# Binder edits against a DUF4440 domain-containing protein

The target is a DUF4440 domain-containing protein.

Target sequence: MKAKILGLFLLTMIVQSSYAQQPPTETIKTSTNKSPEQKEIINLSKQKWDWMADKNVDSLNVLFDDKCMFTHMGGTWGKTPELATIKSGGIWYKKAEVYSVSVNLFNNNNTAILLNDIDLVAVVGGREVTNPFMVTEVYIKENGKWKMAQLTFSHLMRSVKMKNHDSNNNTQ

Starting binder sequence: MRRRRRSRRERREEREELERRAERLAKKEKRLKDEGDDGEELEETRMLLWQVLMRLVYLKLSED

This is the structural model for those sequences.
Amino acid sequence: MKAKILGLFLLTMIVQSSYAQQPPTETIKTSTNKSPEQKEIINLSKQKWDWMADKNVDSLNVLFDDKCMFTHMGGTWGKTPELATIKSGGIWYKKAEVYSVSVNLFNNNNTAILLNDIDLVAVVGGREVTNPFMVTEVYIKENGKWKMAQLTFSHLMRSVKMKNHDSNNNTQ
Amino acid sequence: MRRRRRSRRERREEREELERRAERLAKKEKRLKDEGDDGEELEETRMLLWQVLMRLVYLKLSED
Repeated sequence: MKAKILGLFLLTMIVQSSYAQQPPTETIKTSTNKSPEQKEIINLSKQKWDWMADKNVDSLNVLFDDKCMFTHMGGTWGKTPELATIKSGGIWYKKAEVYSVSVNLFNNNNTAILLNDIDLVAVVGGREVTNPFMVTEVYIKENGKWKMAQLTFSHLMRSVKMKNHDSNNNTQ
Repeated sequence: MRRRRRSRRERREEREELERRAERLAKKEKRLKDEGDDGEELEETRMLLWQVLMRLVYLKLSED
């Protein structure tokens, strides 16, 4: 009985370690062919992280589609609660270190899916935490303007790459 | 529809349990880092802490 349980645990850990590898080059080949729309989306995503760090809810309100959903791996909510949380500092997206980005265009270049591999430093309820994520951002073009319609965090199984990450900075 | 109404006490008790879990996970993360453990247990602890913290944010948003 216990040997079977230990064997399952070891297999699960090995499989998780193998899936934690992130060779972004295969997924990112489309990002090297940067159309004007791809460049615009890459810039918007960079601006979005900066606006979130600055708690610039006025700019974020323009960017976020009214139907935008935010999936945080413990809760999912819409645009109004997300803006309120950013404004109050309930989640402070203090810094996103972006290591790679890819953009795929769909629907006659009116839909974009951006993936970015990041380390995120966040302060949540006074706790500073740093985690690696693959973040999915979906953009739709409405009346000639790009709006973000989805933001989804998927936790990566890699170590944090960022120097001076949260626990050492806070305790030292 | 006959949904059971959750009391404010029940919601506060759930939130308090999640806060205790967040504290235990934060202590575990610190211990693993101090011991030089950089493997899957540290990464899993960080992920679970994030999920608990996001659940606490969700519960707070549902109260207001």

Every structure, contact and binding outcome described here is computed by a prediction model, and none has been measured in a laboratory.

## Trial 1: positions 23 and 53

This trial puts valine in place of Glu23, on the binder's first helix, and isoleucine in place of Leu53, on its second. The pair is predicted to bind worse than the current lead, which is still the starting design. Glu23 forms a salt bridge with the target's Arg127; uncharged valine cannot, and makes no steady contact. Isoleucine keeps leucine's packing on the target's Val124 and adds Val129. Nearby, the binder's Trp50 loses its hydrogen bond to the backbone of the target's His72. The lost charge pairing may contribute, but the two edits are not separated.

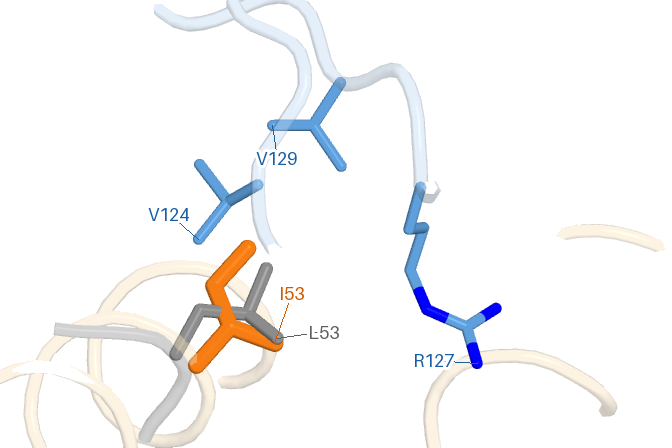
Isoleucine in place of the binder's Leu53, with the old side chain in gray, the new one in orange and the target's Val124, Arg127 and Val129 in blue. Only one of the repeated predictions is pictured each time, with dashes for its possible hydrogen bonds; the discussion ignores those that don't recur across predictions.

## Trial 2: positions 54 and 55

Glycine in place of Met54 and glutamine in place of Arg55, neighbors on helix 2, make up this trial. It ranks far worse, and the starting design remains the lead. Met54 packs against the target's His72, Gly74, Ile91 and Val124, whereas glycine leaves only faint contact with Gly74 and Trp77. Glutamine 55 also loses most of arginine's packing on Gly74. The likeliest reason is size: glycine has no side chain to fill the space methionine occupied.

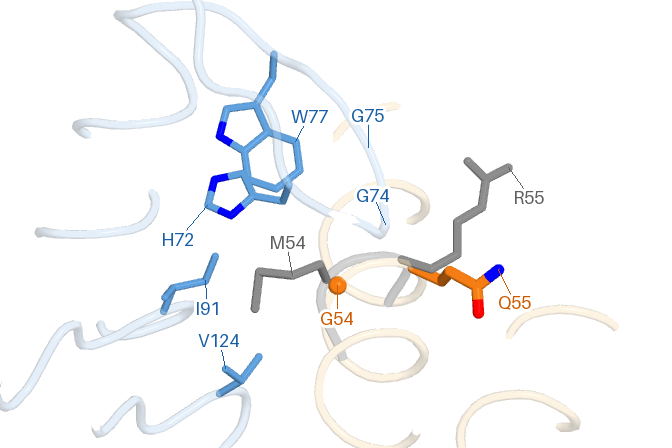
Glycine in place of Met54 and glutamine in place of Arg55, shown with the target's His72, Gly74, Gly75, Trp77, Ile91 and Val124.

## Trial 3: positions 22 and 46

Here tyrosine takes the place of Ala22 on helix 1, and threonine the place of Arg46 on helix 2. The design is predicted to bind worse, so neither edit is kept. Ala22 has no steady contact with the target, while tyrosine packs on the target's Arg127. Residue 46 sits lightly near the target's Thr130 and Asn131 before and after. Elsewhere, the binder's Leu49 no longer packs on Val129, and Trp50 loses its hydrogen bond to His72's backbone. The new aromatic contact evidently does not compensate, though the contacts do not show which edit is at fault.

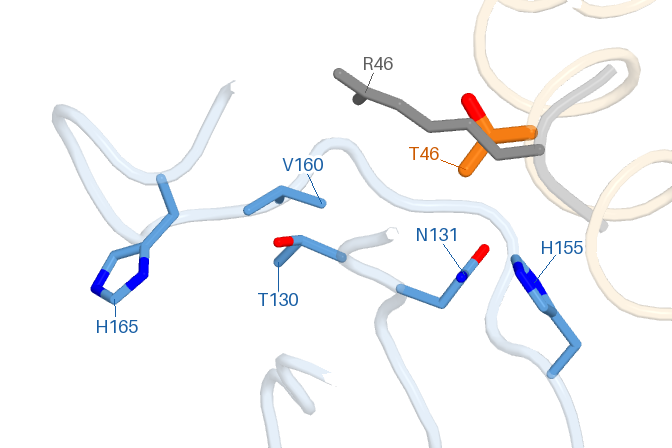
Threonine in place of Arg46, shown with the target's Thr130, Asn131, His155, Val160 and His165.

## Trial 4: positions 19 and 58

Aspartate in place of Glu19, on helix 1, is paired with methionine in place of Tyr58, on helix 2. The result ranks about the same as the current lead, which stays unchanged. Residue 19 has no steady target contact in either version, and the edit preserves its negative charge. Methionine 58 packs on the target's Gly75 and Trp77, just as tyrosine does. A plausible reading is that a sizeable, largely nonpolar side chain is enough at position 58, without an aromatic ring.

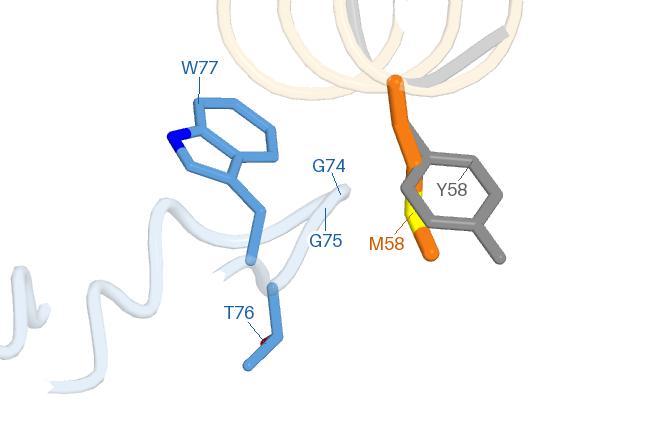
Methionine in place of Tyr58, shown with the target's Gly74, Gly75, Thr76 and Trp77.

## Trial 5: positions 54 and 61

This trial combines glutamate in place of Met54 with lysine in place of Leu61, both on helix 2. It is predicted to bind far worse, and the lead does not change. In the lead, Met54 lies against the target's His72, Gly74, Ile91 and Val124, and Leu61 against Trp77 and Pro81. With both edits in place, the model finds no reliable placement for the binder, so the new contacts cannot be read. Charged groups probably suit these largely nonpolar surroundings poorly, but the shares of the two edits remain unknown.

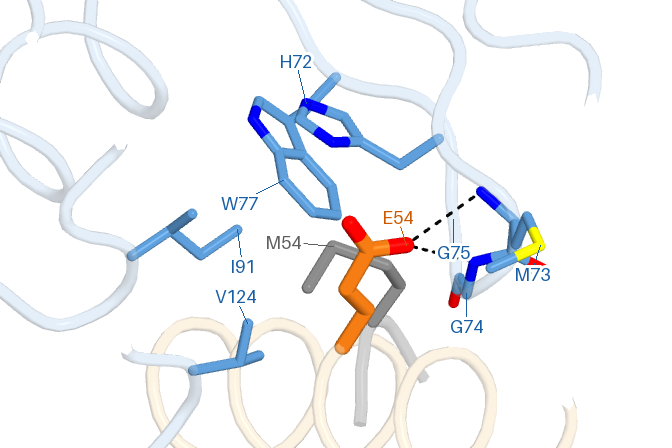
Glutamate in place of Met54, shown with the target's His72, Met73, Gly74, Gly75, Trp77, Ile91 and Val124.

## Trial 6: positions 43 and 53

Two tryptophans enter helix 2, one in place of Glu43 and one in place of Leu53. The trial ranks far worse, and the starting design is still the lead. Glu43 packs on the target's Ser159. Tryptophan 43 instead packs on His155, Leu156 and Met157 and hydrogen-bonds to the backbone of Leu156 and Arg158. Tryptophan 53 keeps Val124 and adds Arg127 and Val129. Yet Met54 loses its packing on Val124, and Trp50 its hydrogen bond to His72's backbone. Two such bulky side chains may disturb their neighbors, which would explain why more local contact brings no predicted gain.

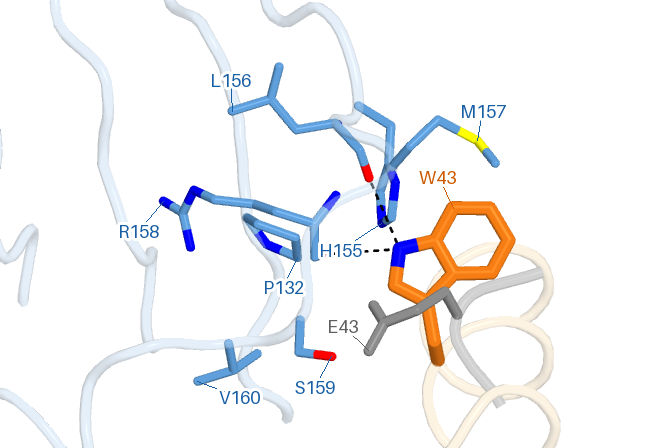
Tryptophan in place of Glu43, shown with the target's Pro132, His155, Leu156, Met157, Arg158, Ser159 and Val160.

## Trial 7: positions 19 and 54

Leucine in place of Glu19 and histidine in place of Met54 are tried together. They are predicted to bind far worse, and the lead is retained. Glu19, on helix 1, has no steady contact to lose, whereas Met54, on helix 2, packs on the target's His72, Gly74, Ile91 and Val124. The model again gives no trustworthy pose, so what histidine does there is unknown. Its greater polarity is a plausible handicap beside Ile91 and Val124, although leucine 19 could also contribute.

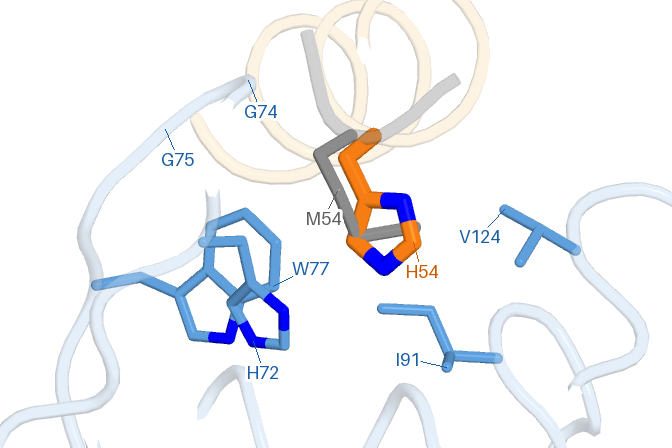
Histidine in place of Met54, shown with the target's His72, Gly74, Gly75, Trp77, Ile91 and Val124.

## Trial 8: positions 43 and 61

Tyrosine replaces Glu43 and isoleucine replaces Leu61, both on helix 2. The trial ranks better than the starting design and becomes the current lead. Where Glu43 packs on the target's Ser159, tyrosine packs on Met157, a more nonpolar partner. Isoleucine 61 keeps leucine's packing on Trp77 and Pro81. Away from the edits, the binder's Lys33 now packs on the target's Asp166, and Arg46 forms a salt bridge with it. Tyrosine's match to Met157 may help, but the trial does not isolate it from the change at 61.

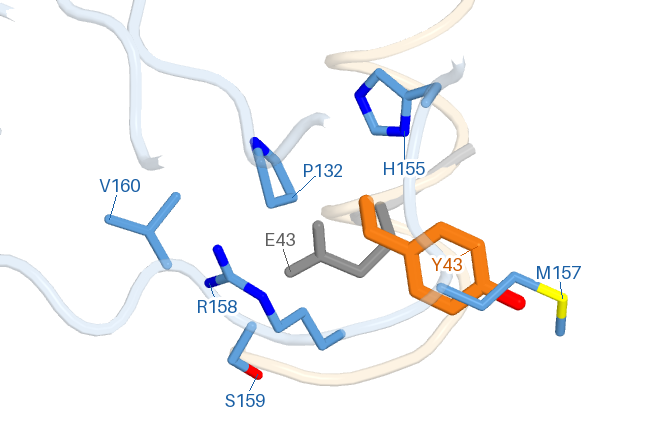
Tyrosine in place of Glu43, shown with the target's Pro132, His155, Met157, Arg158, Ser159 and Val160.

## Trial 9: positions 46 and 50

Starting from the new lead, this trial places glutamate at two helix 2 positions, in place of Arg46 and in place of Trp50. It is predicted to bind far worse, and neither edit is kept. Arg46 gives up its salt bridge with the target's Asp166, as expected when a positive charge becomes negative. Trp50 packs on Leu120, Ala122, Val129 and Phe133 and hydrogen-bonds to His72's backbone; glutamate retains only Phe133, adding Met73 and a hydrogen bond to Asn131. A small charged group is probably a poor substitute for a large aromatic one in this nonpolar pocket.

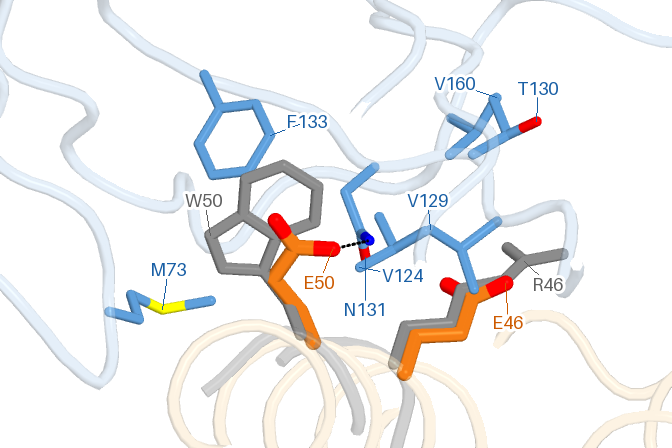
Glutamate in place of both Trp50 and Arg46, shown with the target's Met73, Val124, Val129, Thr130, Asn131, Phe133 and Val160.

## Trial 10: positions 47 and 58

On helix 2, tyrosine goes in place of Met47 and histidine in place of Tyr58. The pair ranks worse, leaving the lead as it was. Tyrosine 47 keeps Met47's packing on the target's His155, adds Met73, and its backbone hydrogen-bonds to Asn131. Histidine 58 still packs on Gly75 and Trp77, and gains Thr76 and a hydrogen bond to His72. Against this, Arg46 loses its salt bridge with Asp166, and Trp50 its packing on Ala122. The local gains do not explain the ranking; the losses elsewhere may.

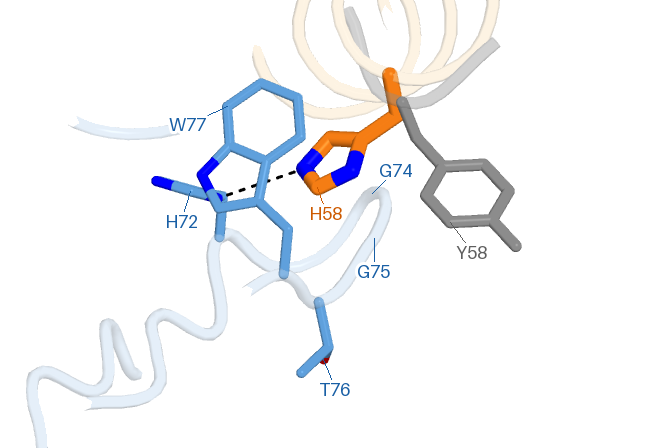
Histidine in place of Tyr58, shown with the target's His72, Gly74, Gly75, Thr76 and Trp77.

## Trial 11: positions 55 and 58

Histidine in place of Arg55 joins serine in place of Tyr58, again on helix 2. The predicted binding is about the same, so the lead stands. Arg55 packs on the target's Gly74; with histidine there, the backbones of the two residues hydrogen-bond instead. Serine 58 keeps tyrosine's packing on Trp77 but loses Gly75, in line with its smaller size. The contacts of Lys33 and Arg46 with Asp166 also disappear. Why the ranking holds despite these losses is not evident from the contacts.

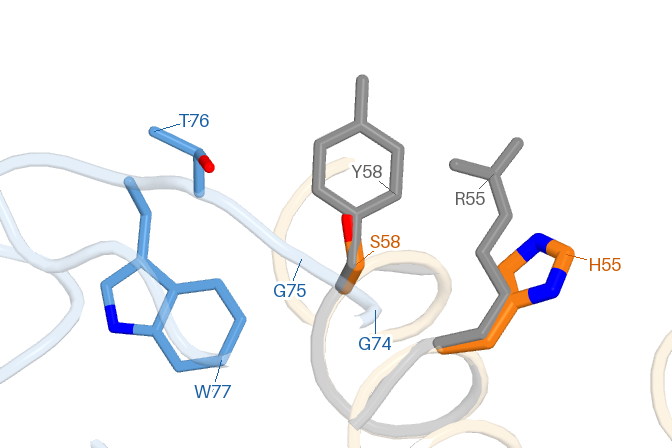
Serine in place of Tyr58 and histidine in place of Arg55, shown with the target's Gly74, Gly75, Thr76 and Trp77.

## Trial 12: positions 33 and 55

Arginine in place of Lys33, on helix 1, is combined with methionine in place of Arg55, on helix 2. This too ranks about the same, and nothing is carried forward. Lys33 packs on the target's Asp166, but arginine makes no steady contact despite keeping the positive charge. Methionine 55 still packs on Gly74. Arg46 loses its salt bridge with Asp166, and Leu53 its packing on Arg127. The unchanged ranking suggests that the contacts with Asp166 matter little to the prediction.

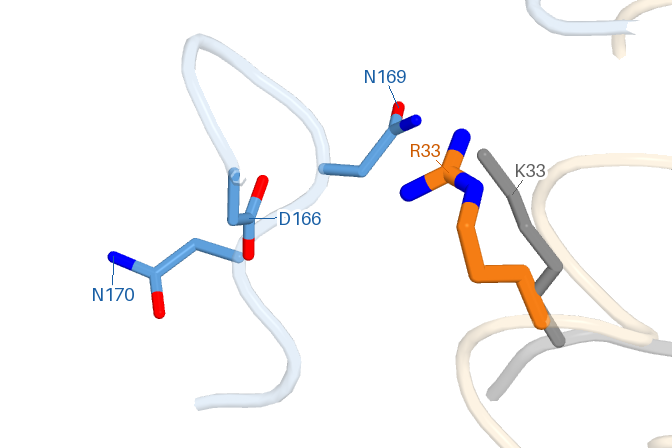
Arginine in place of Lys33, shown with the target's Asp166, Asn169 and Asn170.

## Trial 13: positions 46 and 57

Glutamine in place of Arg46 and phenylalanine in place of Val57 both fall on helix 2. The design is predicted to bind worse and is set aside. Glutamine 46 has no charge to pair with the target's Asp166, though its backbone hydrogen-bonds to Asn131. Phenylalanine 57 keeps valine's packing on Trp77 and Ile91 and extends it to Thr85 and Gly90. Meanwhile Trp50 loses its hydrogen bond to His72's backbone and its packing on Leu120 and Ala122. Phenylalanine's extra bulk may come at Trp50's expense, but the edit at 46 could equally be involved.

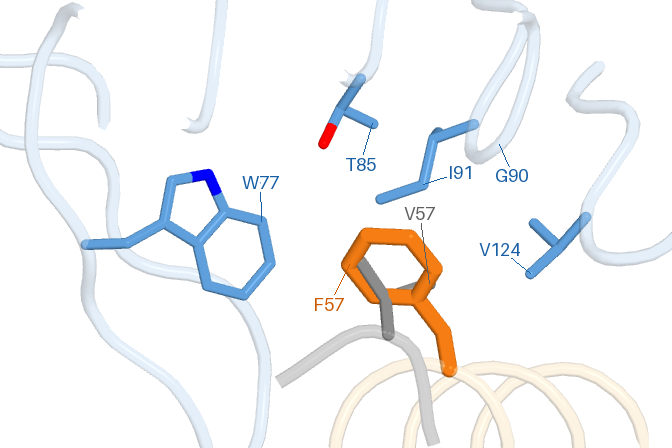
Phenylalanine in place of Val57, shown with the target's Trp77, Thr85, Gly90, Ile91 and Val124.

## Trial 14: positions 23 and 43

Arginine in place of Glu23, on helix 1, accompanies histidine in place of Tyr43, on helix 2. The outcome is about the same, and the lead holds. Glu23's salt bridge with the target's Arg127 goes, as two positive charges cannot pair, and only faint contact remains. Histidine 43 keeps Met157, adds packing on His155, and hydrogen-bonds to the backbone of Leu156, Met157 and Arg158. The gains at 43 may offset the loss at 23, but the trial cannot confirm it.

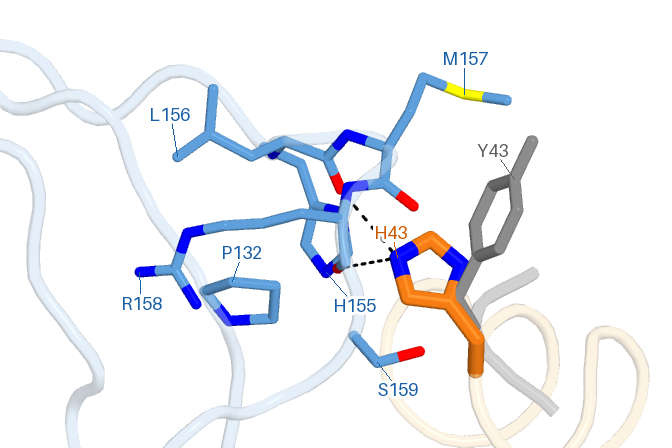
Histidine in place of Tyr43, shown with the target's Pro132, His155, Leu156, Met157, Arg158 and Ser159.

## Trial 15: positions 37 and 49

Alanine replaces Asp37, in the loop between the helices, and arginine replaces Leu49 on helix 2. The trial ranks better and becomes the current lead. Residue 37 has no steady target contact before or after, and arginine 49 packs on the target's Val129 as leucine did. The differences lie elsewhere: the binder's Glu19 gains a salt bridge with Arg127, and Tyr43 now packs on Arg158 and hydrogen-bonds to Ser159's backbone. Lys33, Trp50 and Arg55 each lose a contact. The added polar contacts may account for the improvement, with credit undivided between the edits.

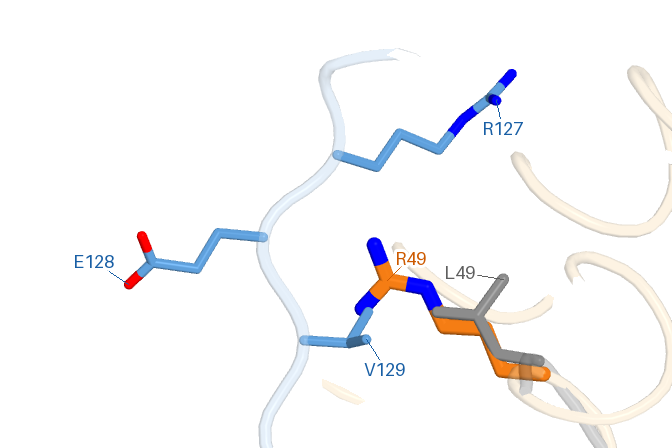
Arginine in place of Leu49, shown with the target's Arg127, Glu128 and Val129.

## Trial 16: positions 50 and 58

Glutamate in place of Trp50 is tested with histidine in place of Tyr58. The pair is predicted to bind far worse than the new lead, which remains in place. Trp50 hydrogen-bonds to the backbone of the target's His72 and packs on Ala122, Val129 and Phe133; Tyr58 packs on Gly75 and Trp77. No dependable pose emerges for the edited binder, so its contacts stay unknown. Replacing a large aromatic with a charged group at 50 is the likelier problem.

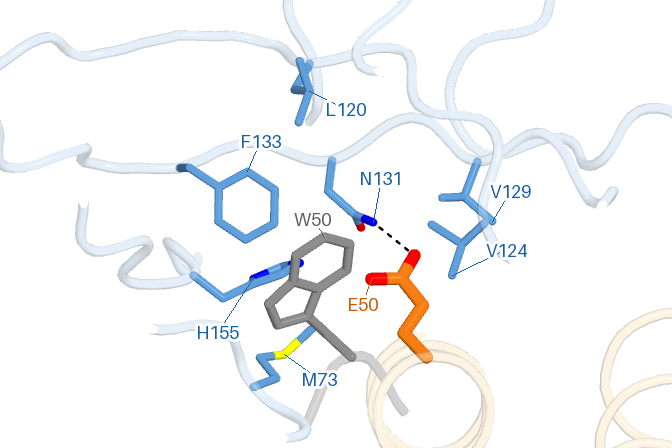
Glutamate in place of Trp50, shown with the target's Met73, Leu120, Val124, Val129, Asn131, Phe133 and His155.

## Trial 17: positions 49 and 50

Leucine returns in place of Arg49, next to glutamate in place of Trp50. This ranks far worse, and the lead is unchanged. Leucine 49 still packs on the target's Val129. Glutamate 50 keeps Phe133 and hydrogen-bonds to Asn131, but loses Ala122, Val129 and the bond to His72's backbone. The salt bridge between Glu19 and Arg127 and the hydrogen bonds from Asp38 and Tyr43 to Ser159 also vanish. Glutamate's lack of aromatic bulk probably matters here, although the edit at 49 may add to the loss.

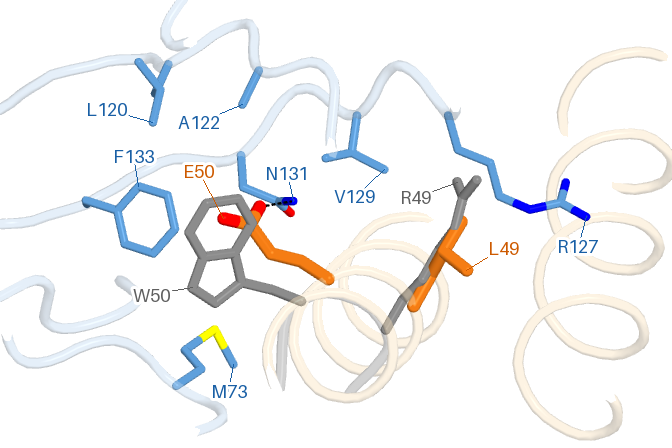
Glutamate in place of Trp50 and leucine in place of Arg49, shown with the target's Met73, Leu120, Ala122, Arg127, Val129, Asn131 and Phe133.

## The final design

The best design overall is the lead from trial 15, which carries tyrosine 43, isoleucine 61, alanine 37 and arginine 49. It ranks better than the start, and its modelled interface is confident.

Final binder sequence: MRRRRRSRRERREEREELERRAERLAKKEKRLKDEGADGEELYETRMLRWQVLMRLVYLKISED

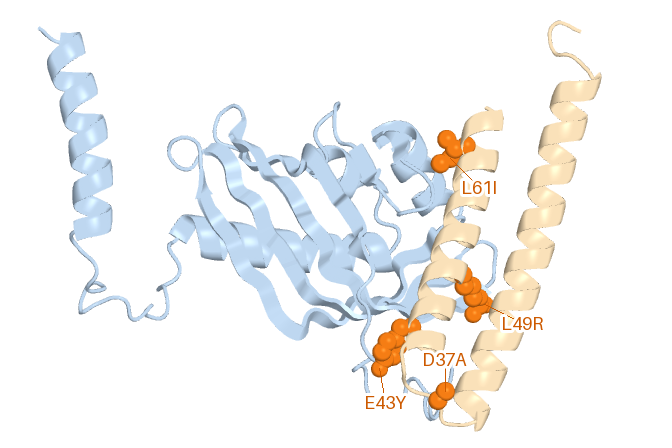
The whole final complex, with the target in pale blue, the binder in pale orange and the side chains that differ from the start as orange spheres.

## What this target wants from a binder

The predictions favor a second helix that presents nonpolar side chains to the target. Trp50 is its center: a large aromatic residue suits the pocket around Ala122, Val129 and Phe133, and every trial with glutamate there ranks far worse. Met54 looks similarly demanding. Glycine, glutamate and histidine all accompany large losses, which favors a sizeable, flexible, nonpolar side chain against His72, Gly74, Ile91 and Val124. Neither position is ever edited alone, so some doubt remains.

Around them, the predictions favor keeping Leu53 and Val57 at moderate size, Met47 as it is, and a nonpolar residue at 61 facing Trp77 and Pro81. Position 43 suits tyrosine, with histidine a possible alternative, near Met157 and Ser159; tryptophan fares badly there, though only alongside a second tryptophan. Arginine is accepted at 49. Positions 55 and 58 are more forgiving, since varied replacements leave the ranking about level in some trials. Negative charge at 19 can pair with Arg127.

What to avoid is charge or lost bulk at 50 and 54, and contact gained at an edited position but paid for by its neighbors.